# Mutating a minibinder against TodT

The target is the response regulator protein TodT from Burkholderiaceae.

Target sequence: MPVPAKIVCVIDDEPSVRRSTGALIRSLGWGAAFFSSAEGFMAHPSNSDYDCLICDIALEAISGVELLRQLRAAGLHTPCIFVTAHATPHCREEARQHGAVCILDKPVDPDDLVGWLSRVLNTAS

Starting binder: MSEEERELFLRTLRFLWRTYQEAKAEGRLSEEQRENFLIAFEFFAEMDDLDEEFVELVKEAIEEVR

Co-folded model of the target and the binder:
């Protein structure tokens, strides 16, 4: 059986961010899934099937860091790359405590994002 | 589109175009990789809210990659 394509999930309420990030993912030969909110992601029946999450910290109802905390509490260890316009030292420490791969500043540098995605996906099965 | 959105699209498009051109020039562009770049550019083109100038830039990229 062939190895399934890697699927990266983008969780961000800005359509332009989802669009640009999705194009980067597609250019690498990977699949992309999109959610505009943490609630939508949590409600999706296959939310454990993604190989990496790219998640905005500043989501409206549930923050990206709180989403990660809930996923880890549920036993889901999907790698998570955060993006944010403002990353305070406290925010960075909370993300680290819940096992985030990294935090990237918005607007995201495509070189940085692609580099982190390659590291995550080349080491995950 | 806002000015921030325009800058994000341009940065992303320029990155995709430059990486495509580098792979092609270095002889590293497999048929699968060419198709992946085409899919990425077509994903941009499918968005209805792009300003006309970006639609034209993406169409030019698609024509070149095909």
């Amino acid at each position: 059986m062939p190895v399934p394509a890697k699927i990266v999930c983008v969780i961000d309420d800005e359509p332009s961010v989802r669009r640009s990030t999705g194009a980067l993912i597609r250019s690498l030969g990977w699949g992309a899934a999109f959610f505009s909110s943490a609630e939508g992601f949590m409600a999706h029946p296959s939310n454990s099937d993604y190989d990496c999450l790219i998640c905005d910290i500043a989501l409206e109802a549930i923050s990206g860091v709180e989403l990660l905390r809930q996923l880890r509490a549920a036993g889901l260890h999907t790698p998570c790359i955060f993006v944010t316009a403002h990353a305070t030292p406290h925010c960075r420490e909370e993300a680290r405590q819940h096992g985030a791969v990294c935090i990237l500043d918005k607007p995201v540098d495509p070189d940085d994002l692609v580099g982190w995605l390659s590291r995550v996906l080349n080491t995950a099965s | 589109m806002s000015e921030e959105e325009r800058e994000l699209f341009l940065r992303t498009l320029r990155f995709l175009w430059r990486t495509y051109q580098e792979a092609k020039a270095e002889g590293r562009l497999s048929e699968e990789q060419r198709e992946n770049f085409l899919i990425a550019f077509e994903f941009f083109a499918e968005m209805d809210d792009l300003d006309e100038e970006f639609v034209e830039l993406v169409k030019e990229a698609i024509e070149e990659v095909r």

All structures and binding outcomes here are computed predictions, not measurements.

## F9I

The binder's Phe9, in helix 1, only grazes the target's Ser20. What happens when it becomes isoleucine?

The variant scores above the start and becomes the parent sequence. Ile9 also only grazes Ser20, so its own contact explains little. Shifts elsewhere may help, including new hydrogen bonds to the target's Ser16 and Arg19.

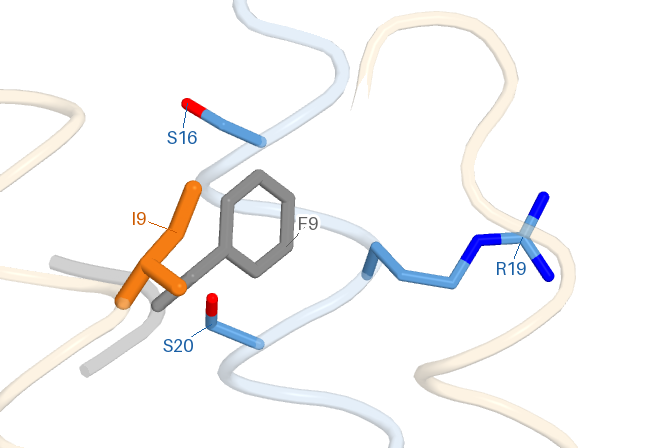
F9I, with the old side chain gray, the new one orange and target Ser16, Arg19 and Ser20 blue. Each close-up shows one of several predicted models, with close polar atoms joined by dashes; the text counts only contacts that most of the models share.

## E4M, L8Q, K24D and F43V

In the binder, Glu4 skims target Pro107, Leu8 rests on target Val17 and Ser20, and Lys24 has no lasting contact. Phe43, in helix 2, covers target Arg19, Gly22, Ala23, Arg26 and Phe34. How does changing all four fare?

The combination is expected to enhance affinity and is carried forward. Met4 lies against the target's Ala85, Lys106 and Pro107, Gln8 hydrogen-bonds to its Val108 backbone, and Val43 retains its Arg19 and Ala23. Engaging the target's loops plausibly helps, though no mutation can be credited alone.

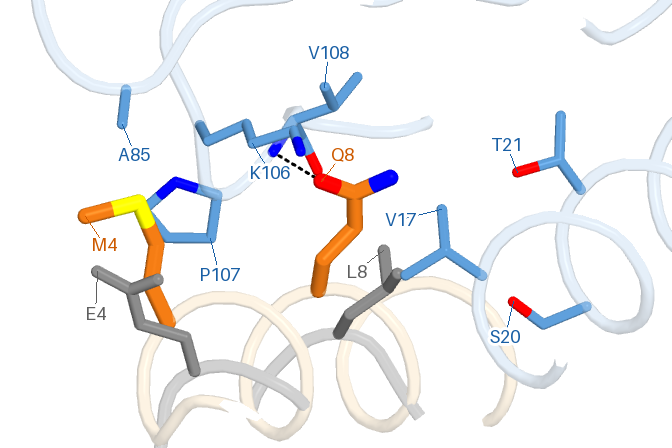
L8Q and E4M with target Val17, Ser20, Ala85, Lys106, Pro107 and Val108.

## I9A and M47F

Binder Ile9 now touches target Ser16 and Ser20, while Met47, in a binder loop, meets both serines and target Arg19. What if one shrinks and the other turns aromatic?

Predicted binding is about the same, and the parent sequence stays. Ala9 merely brushes Ser20, while Phe47 keeps methionine's partners, suggesting some tolerance at both positions.

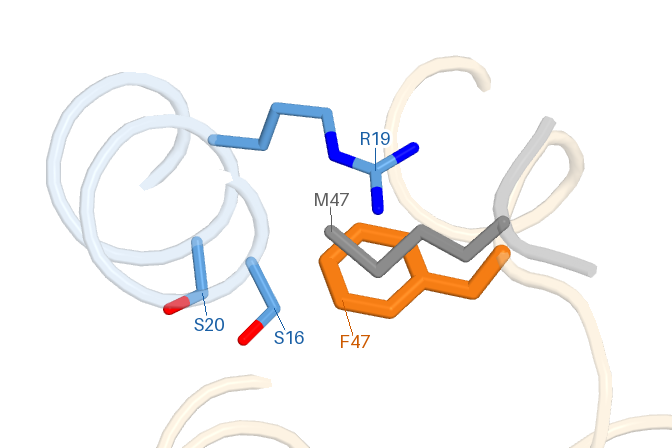
M47F with target Ser16, Arg19 and Ser20.

## M1N, M4V, I9Q and N36F

The binder's Met1 and Asn36 hardly reach the target, whereas Met4 contacts its loops and Ile9 its Ser16 and Ser20. Where do these four mutations lead?

This design is predicted to bind worse and is dropped. Val4 misses target Ala85 and Asn1 has no stable partner, although Gln9 hydrogen-bonds to target Ser16 and Phe36 meets target Ser27. Lost nonpolar packing may outweigh the additions.

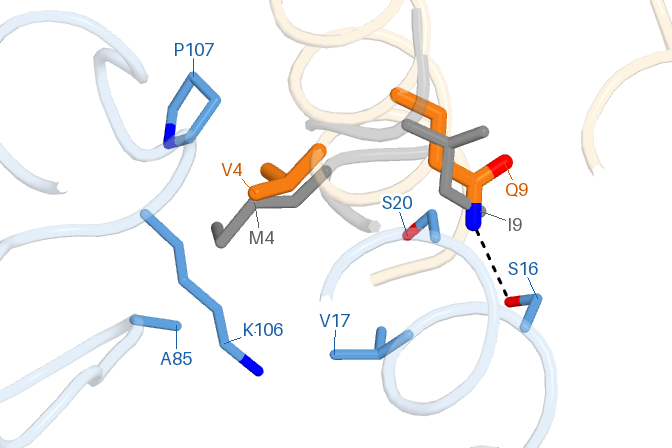
M4V and I9Q with target Ser16, Ser20, Ala85, Lys106 and Pro107.

## F15S and M47F

Binder Phe15 sits against target Leu24, Pro110, Asp111 and Val114, and binder Met47 against target Ser16, Arg19 and Ser20. What comes of removing one ring and adding another?

The variant scores about level with the parent sequence, which is retained. Phe47 preserves the old contacts. Ser15 keeps Pro110 and hydrogen-bonds to Asp111, perhaps compensating for lost packing.

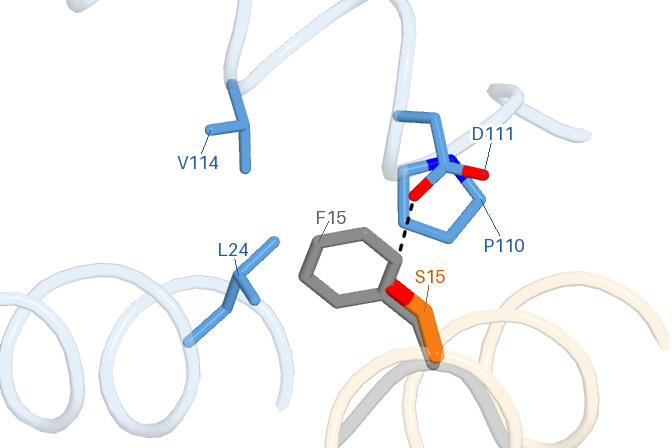
F15S with target Leu24, Pro110, Asp111 and Val114.

## R11L and L16I

In helix 1, the binder's Arg11 hydrogen-bonds to the target's Pro107 backbone and touches its Pro110, while binder Leu16 meets target Leu24. How do leucine and isoleucine compare?

Together they are predicted to bind better, giving the new parent sequence. Leu11 gives up the hydrogen bond but keeps Pro110. Ile16 keeps Leu24 and adds target Ala23, which binder Phe44 now reaches too. A closer nonpolar fit is a likely reason, with each mutation's share unknown.

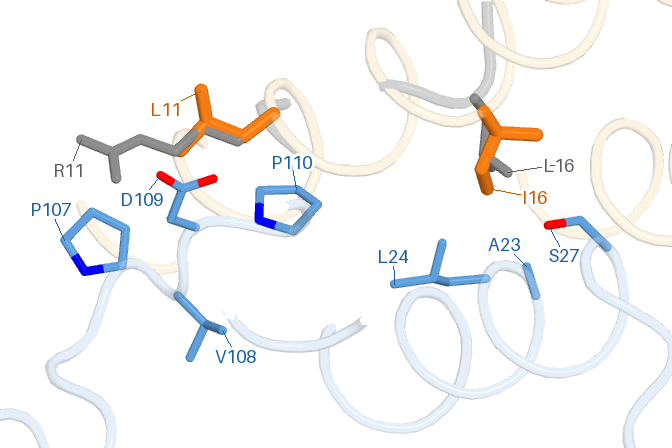
R11L and L16I with target Ala23, Leu24, Pro107 and Pro110.

## Q8I and I16Q

Binder Gln8 hydrogen-bonds to the target's Val108 backbone, and binder Ile16 leans on target Ala23 and Leu24. What if they trade side chains?

The swap scores far below the parent sequence and is discarded. Ile8 touches target Pro107, but its side chain cannot hydrogen-bond. Gln16 bonds to target Ser27 and the Ala23 backbone, yet puts a polar group beside Leu24. Either mismatch could be responsible.

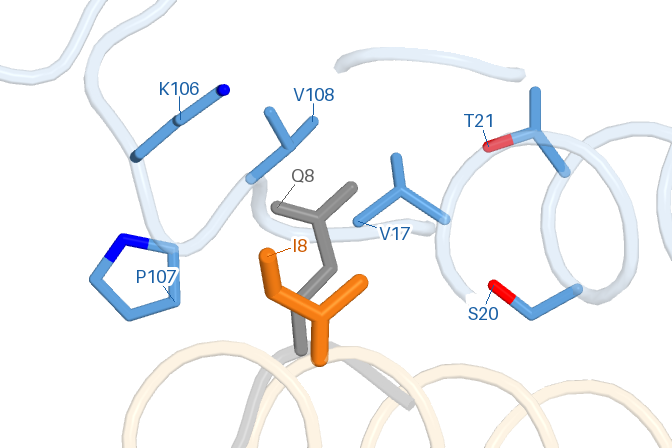
Q8I with target Val17, Thr21, Pro107 and Val108.

## Y20F

The binder's Tyr20, in helix 1, has no persistent target contact. Does removing its hydroxyl matter?

Expected affinity hardly moves, and the mutation is not kept. Phe20 also finds no partner, which probably explains the indifference.

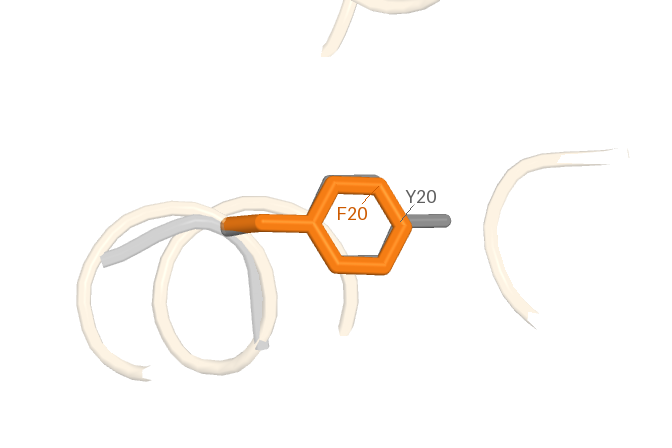
Y20F, with no target residue near enough to draw.

## I9Y, F15R, F37N and A40R

Binder Ile9 touches target Ser16, and binder Phe15 the patch around target Leu24. In helix 2, the binder's Phe37 and Ala40 meet target Ser27 and Ala23, respectively. What does this more polar set do?

It is expected to reduce affinity greatly and is set aside. No reliable binding arrangement emerges, so new contacts are unknown. Bulky, charged arginines may fit poorly against largely nonpolar surfaces.

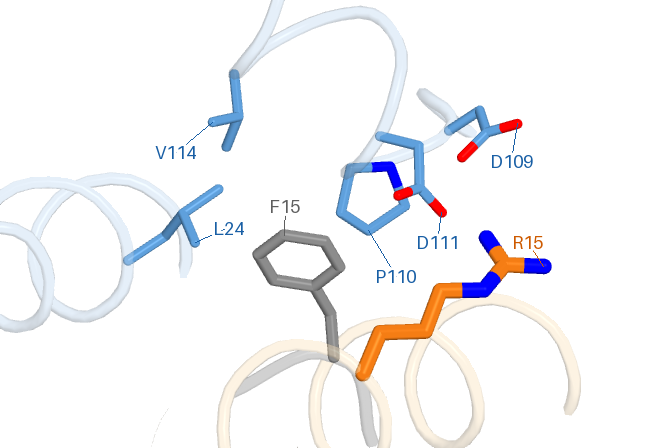
F15R laid onto the parent's pose, with target Leu24, Pro110, Asp111 and Val114.

## R18K and N36M

Binder Arg18 forms a salt bridge with target Asp111, while binder Asn36 skirts target Arg26, Ser27 and Gly29. What follows from lysine and methionine here?

The step scores roughly even, leaving the parent sequence in place. Lys18 loses the bridge, and Met36 settles against Gly29. Either the bridge contributes little or the changes offset each other.

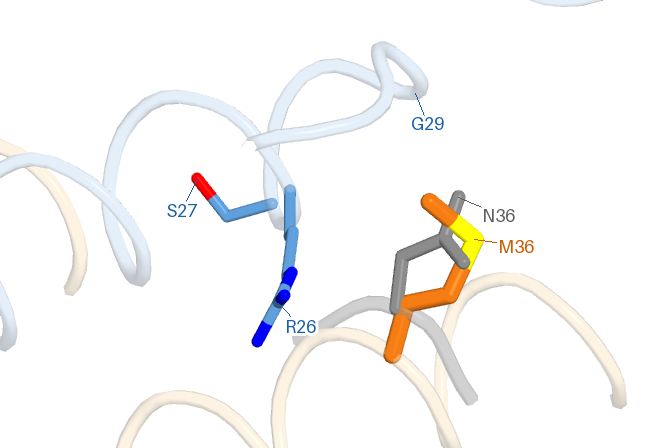
N36M with target Arg26, Ser27 and Gly29.

## F15D and R18P

The binder's Phe15 and Arg18 both contact target Asp111, through packing and a salt bridge respectively. How do aspartate and proline perform?

The variant is predicted to bind far worse and is rejected. It cannot be placed confidently on the target. Asp15 may repel Asp111, and proline, lacking a backbone amide hydrogen, may disrupt helix 1.

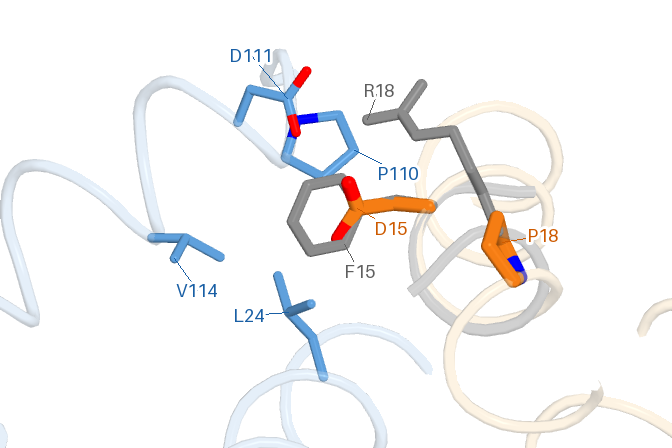
F15D and R18P with target Leu24, Pro110, Asp111 and Val114.

## F15S

Binder Phe15 still spans target Leu24, Pro110, Asp111 and Val114. What does serine do by itself?

Predicted affinity is essentially unchanged, and Phe15 stays. Ser15 again touches Pro110 and hydrogen-bonds to Asp111, suggesting that a well-placed hydroxyl can stand in for the ring.

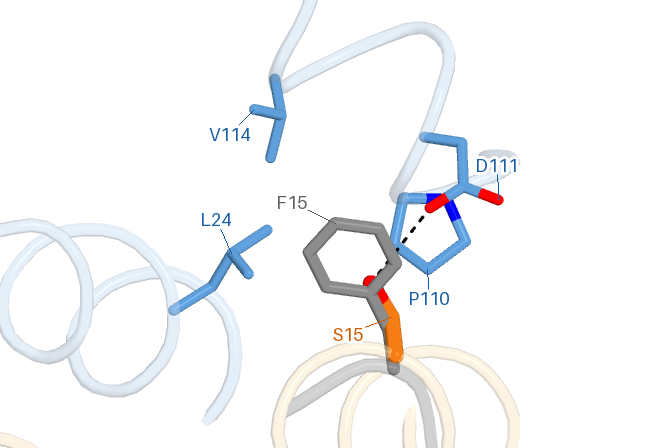
F15S beside target Leu24, Pro110, Asp111 and Val114.

## E5N

The binder's Glu5 rests on the target's Val17 and its similarly charged Glu14. What is the effect of a neutral side chain?

The two designs score about alike, so the parent sequence stands. Asn5 keeps only Val17. Relief from repulsion may be balanced by lost packing.

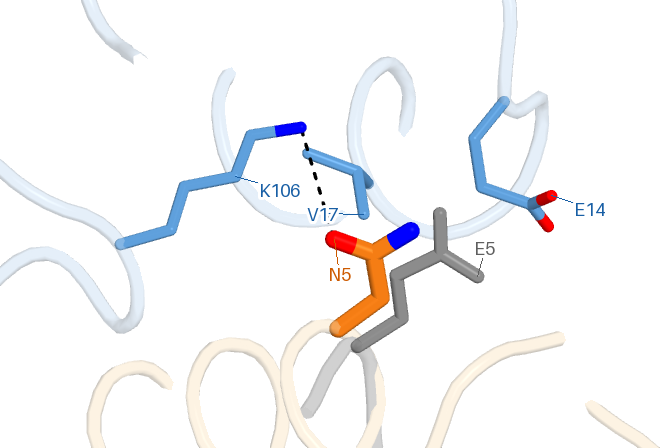
E5N with target Glu14, Val17 and Lys106.

## E7Q and Q8V

Binder Glu7 and Gln8 both touch target Pro107, and Gln8 bonds to the target's Val108 backbone. What happens with glutamine and valine?

This pair is expected to reduce affinity and is not adopted. Both new residues still touch Pro107, but Val8 loses Val108. As with Q8I, the missing hydrogen bond is a plausible cause.

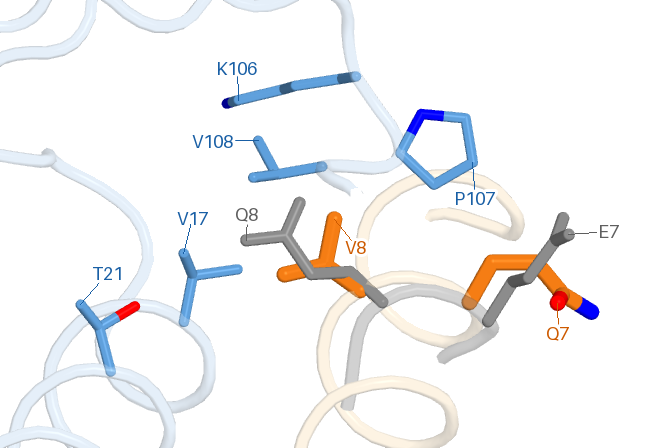
Q8V and E7Q with target Val17, Lys106, Pro107 and Val108.

## I9A and T19R

Binder Ile9 contacts target Ser16, while Thr19, farther along helix 1, has no regular partner. What does shortening one and lengthening the other do?

Binding is predicted to be similar, and neither mutation is kept. Ala9 only grazes target Ser20, while Arg19 reaches target Leu28, possibly an even trade.

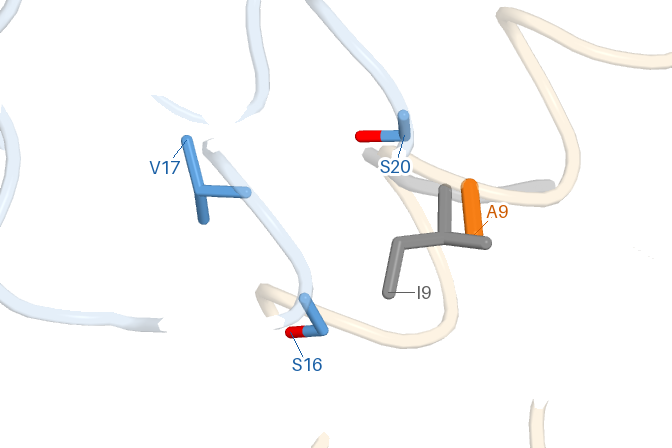
I9A with target Ser16, Val17 and Ser20.

## E7D, I9V, R18K and F44S

The binder's Glu7, Ile9 and Arg18 meet target Pro107, Ser16 and Asp111, respectively, and its Phe44 covers target Ser20 and Ala23. How do smaller side chains fare?

They score far below the parent sequence and are dropped. Val9 adds target Val17 and Ser20, but Asp7 and Lys18 disengage, and Ser44 scarcely reaches Ala23. Since R18K was tolerated alongside N36M, lost packing at positions 44 or 7 seems the likelier cause.

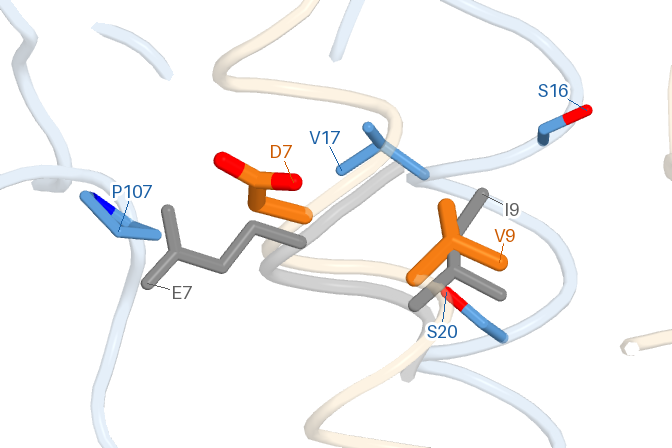
I9V and E7D with target Ser16, Val17, Ser20 and Pro107.

## The final design and what TodT wants

The best design comes from the sixth step and carries E4M, L8Q, F9I, R11L, L16I, K24D and F43V. It is predicted to bind far better than the start, with a confidently modelled interface.

Final binder: MSEMEREQILLTLRFIWRTYQEADAEGRLSEEQRENFLIAFEVFAEMDDLDEEFVELVKEAIEEVR

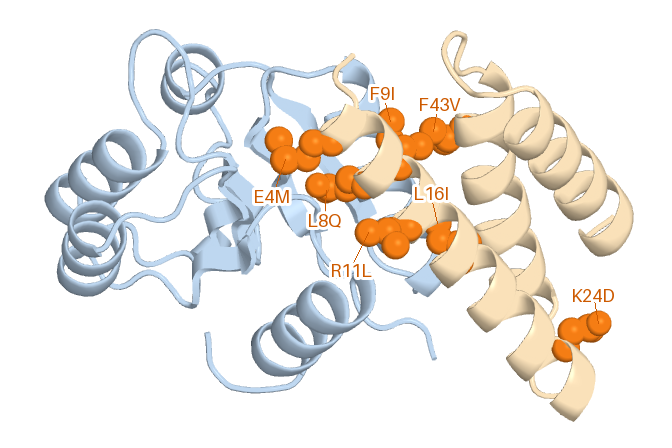
The final complex, with the target pale blue, the binder pale orange and mutated side chains as orange spheres.

Along the target's loop from Lys106 to Val108, the predictions favor a long nonpolar methionine at binder position 4 and a glutamine at 8 that hydrogen-bonds to the backbone. They also favor nonpolar packing on the target's helices: binder Leu11 on target Pro110, Ile16 on target Ala23 and Leu24, and Phe44 on target Ser20 and Ala23. These preferences are inferred from combined mutations.

Binder position 15 accepts either phenylalanine for packing or serine for bonding to target Asp111. Isoleucine is preferred to phenylalanine at 9, while positions 5, 20 and 47 tolerate the replacements tried.

The predictions disfavor combinations that remove the binder's Gln8 hydrogen bond, shorten its Met4 or Phe44, place charge at 15 or 40, or put proline into helix 1.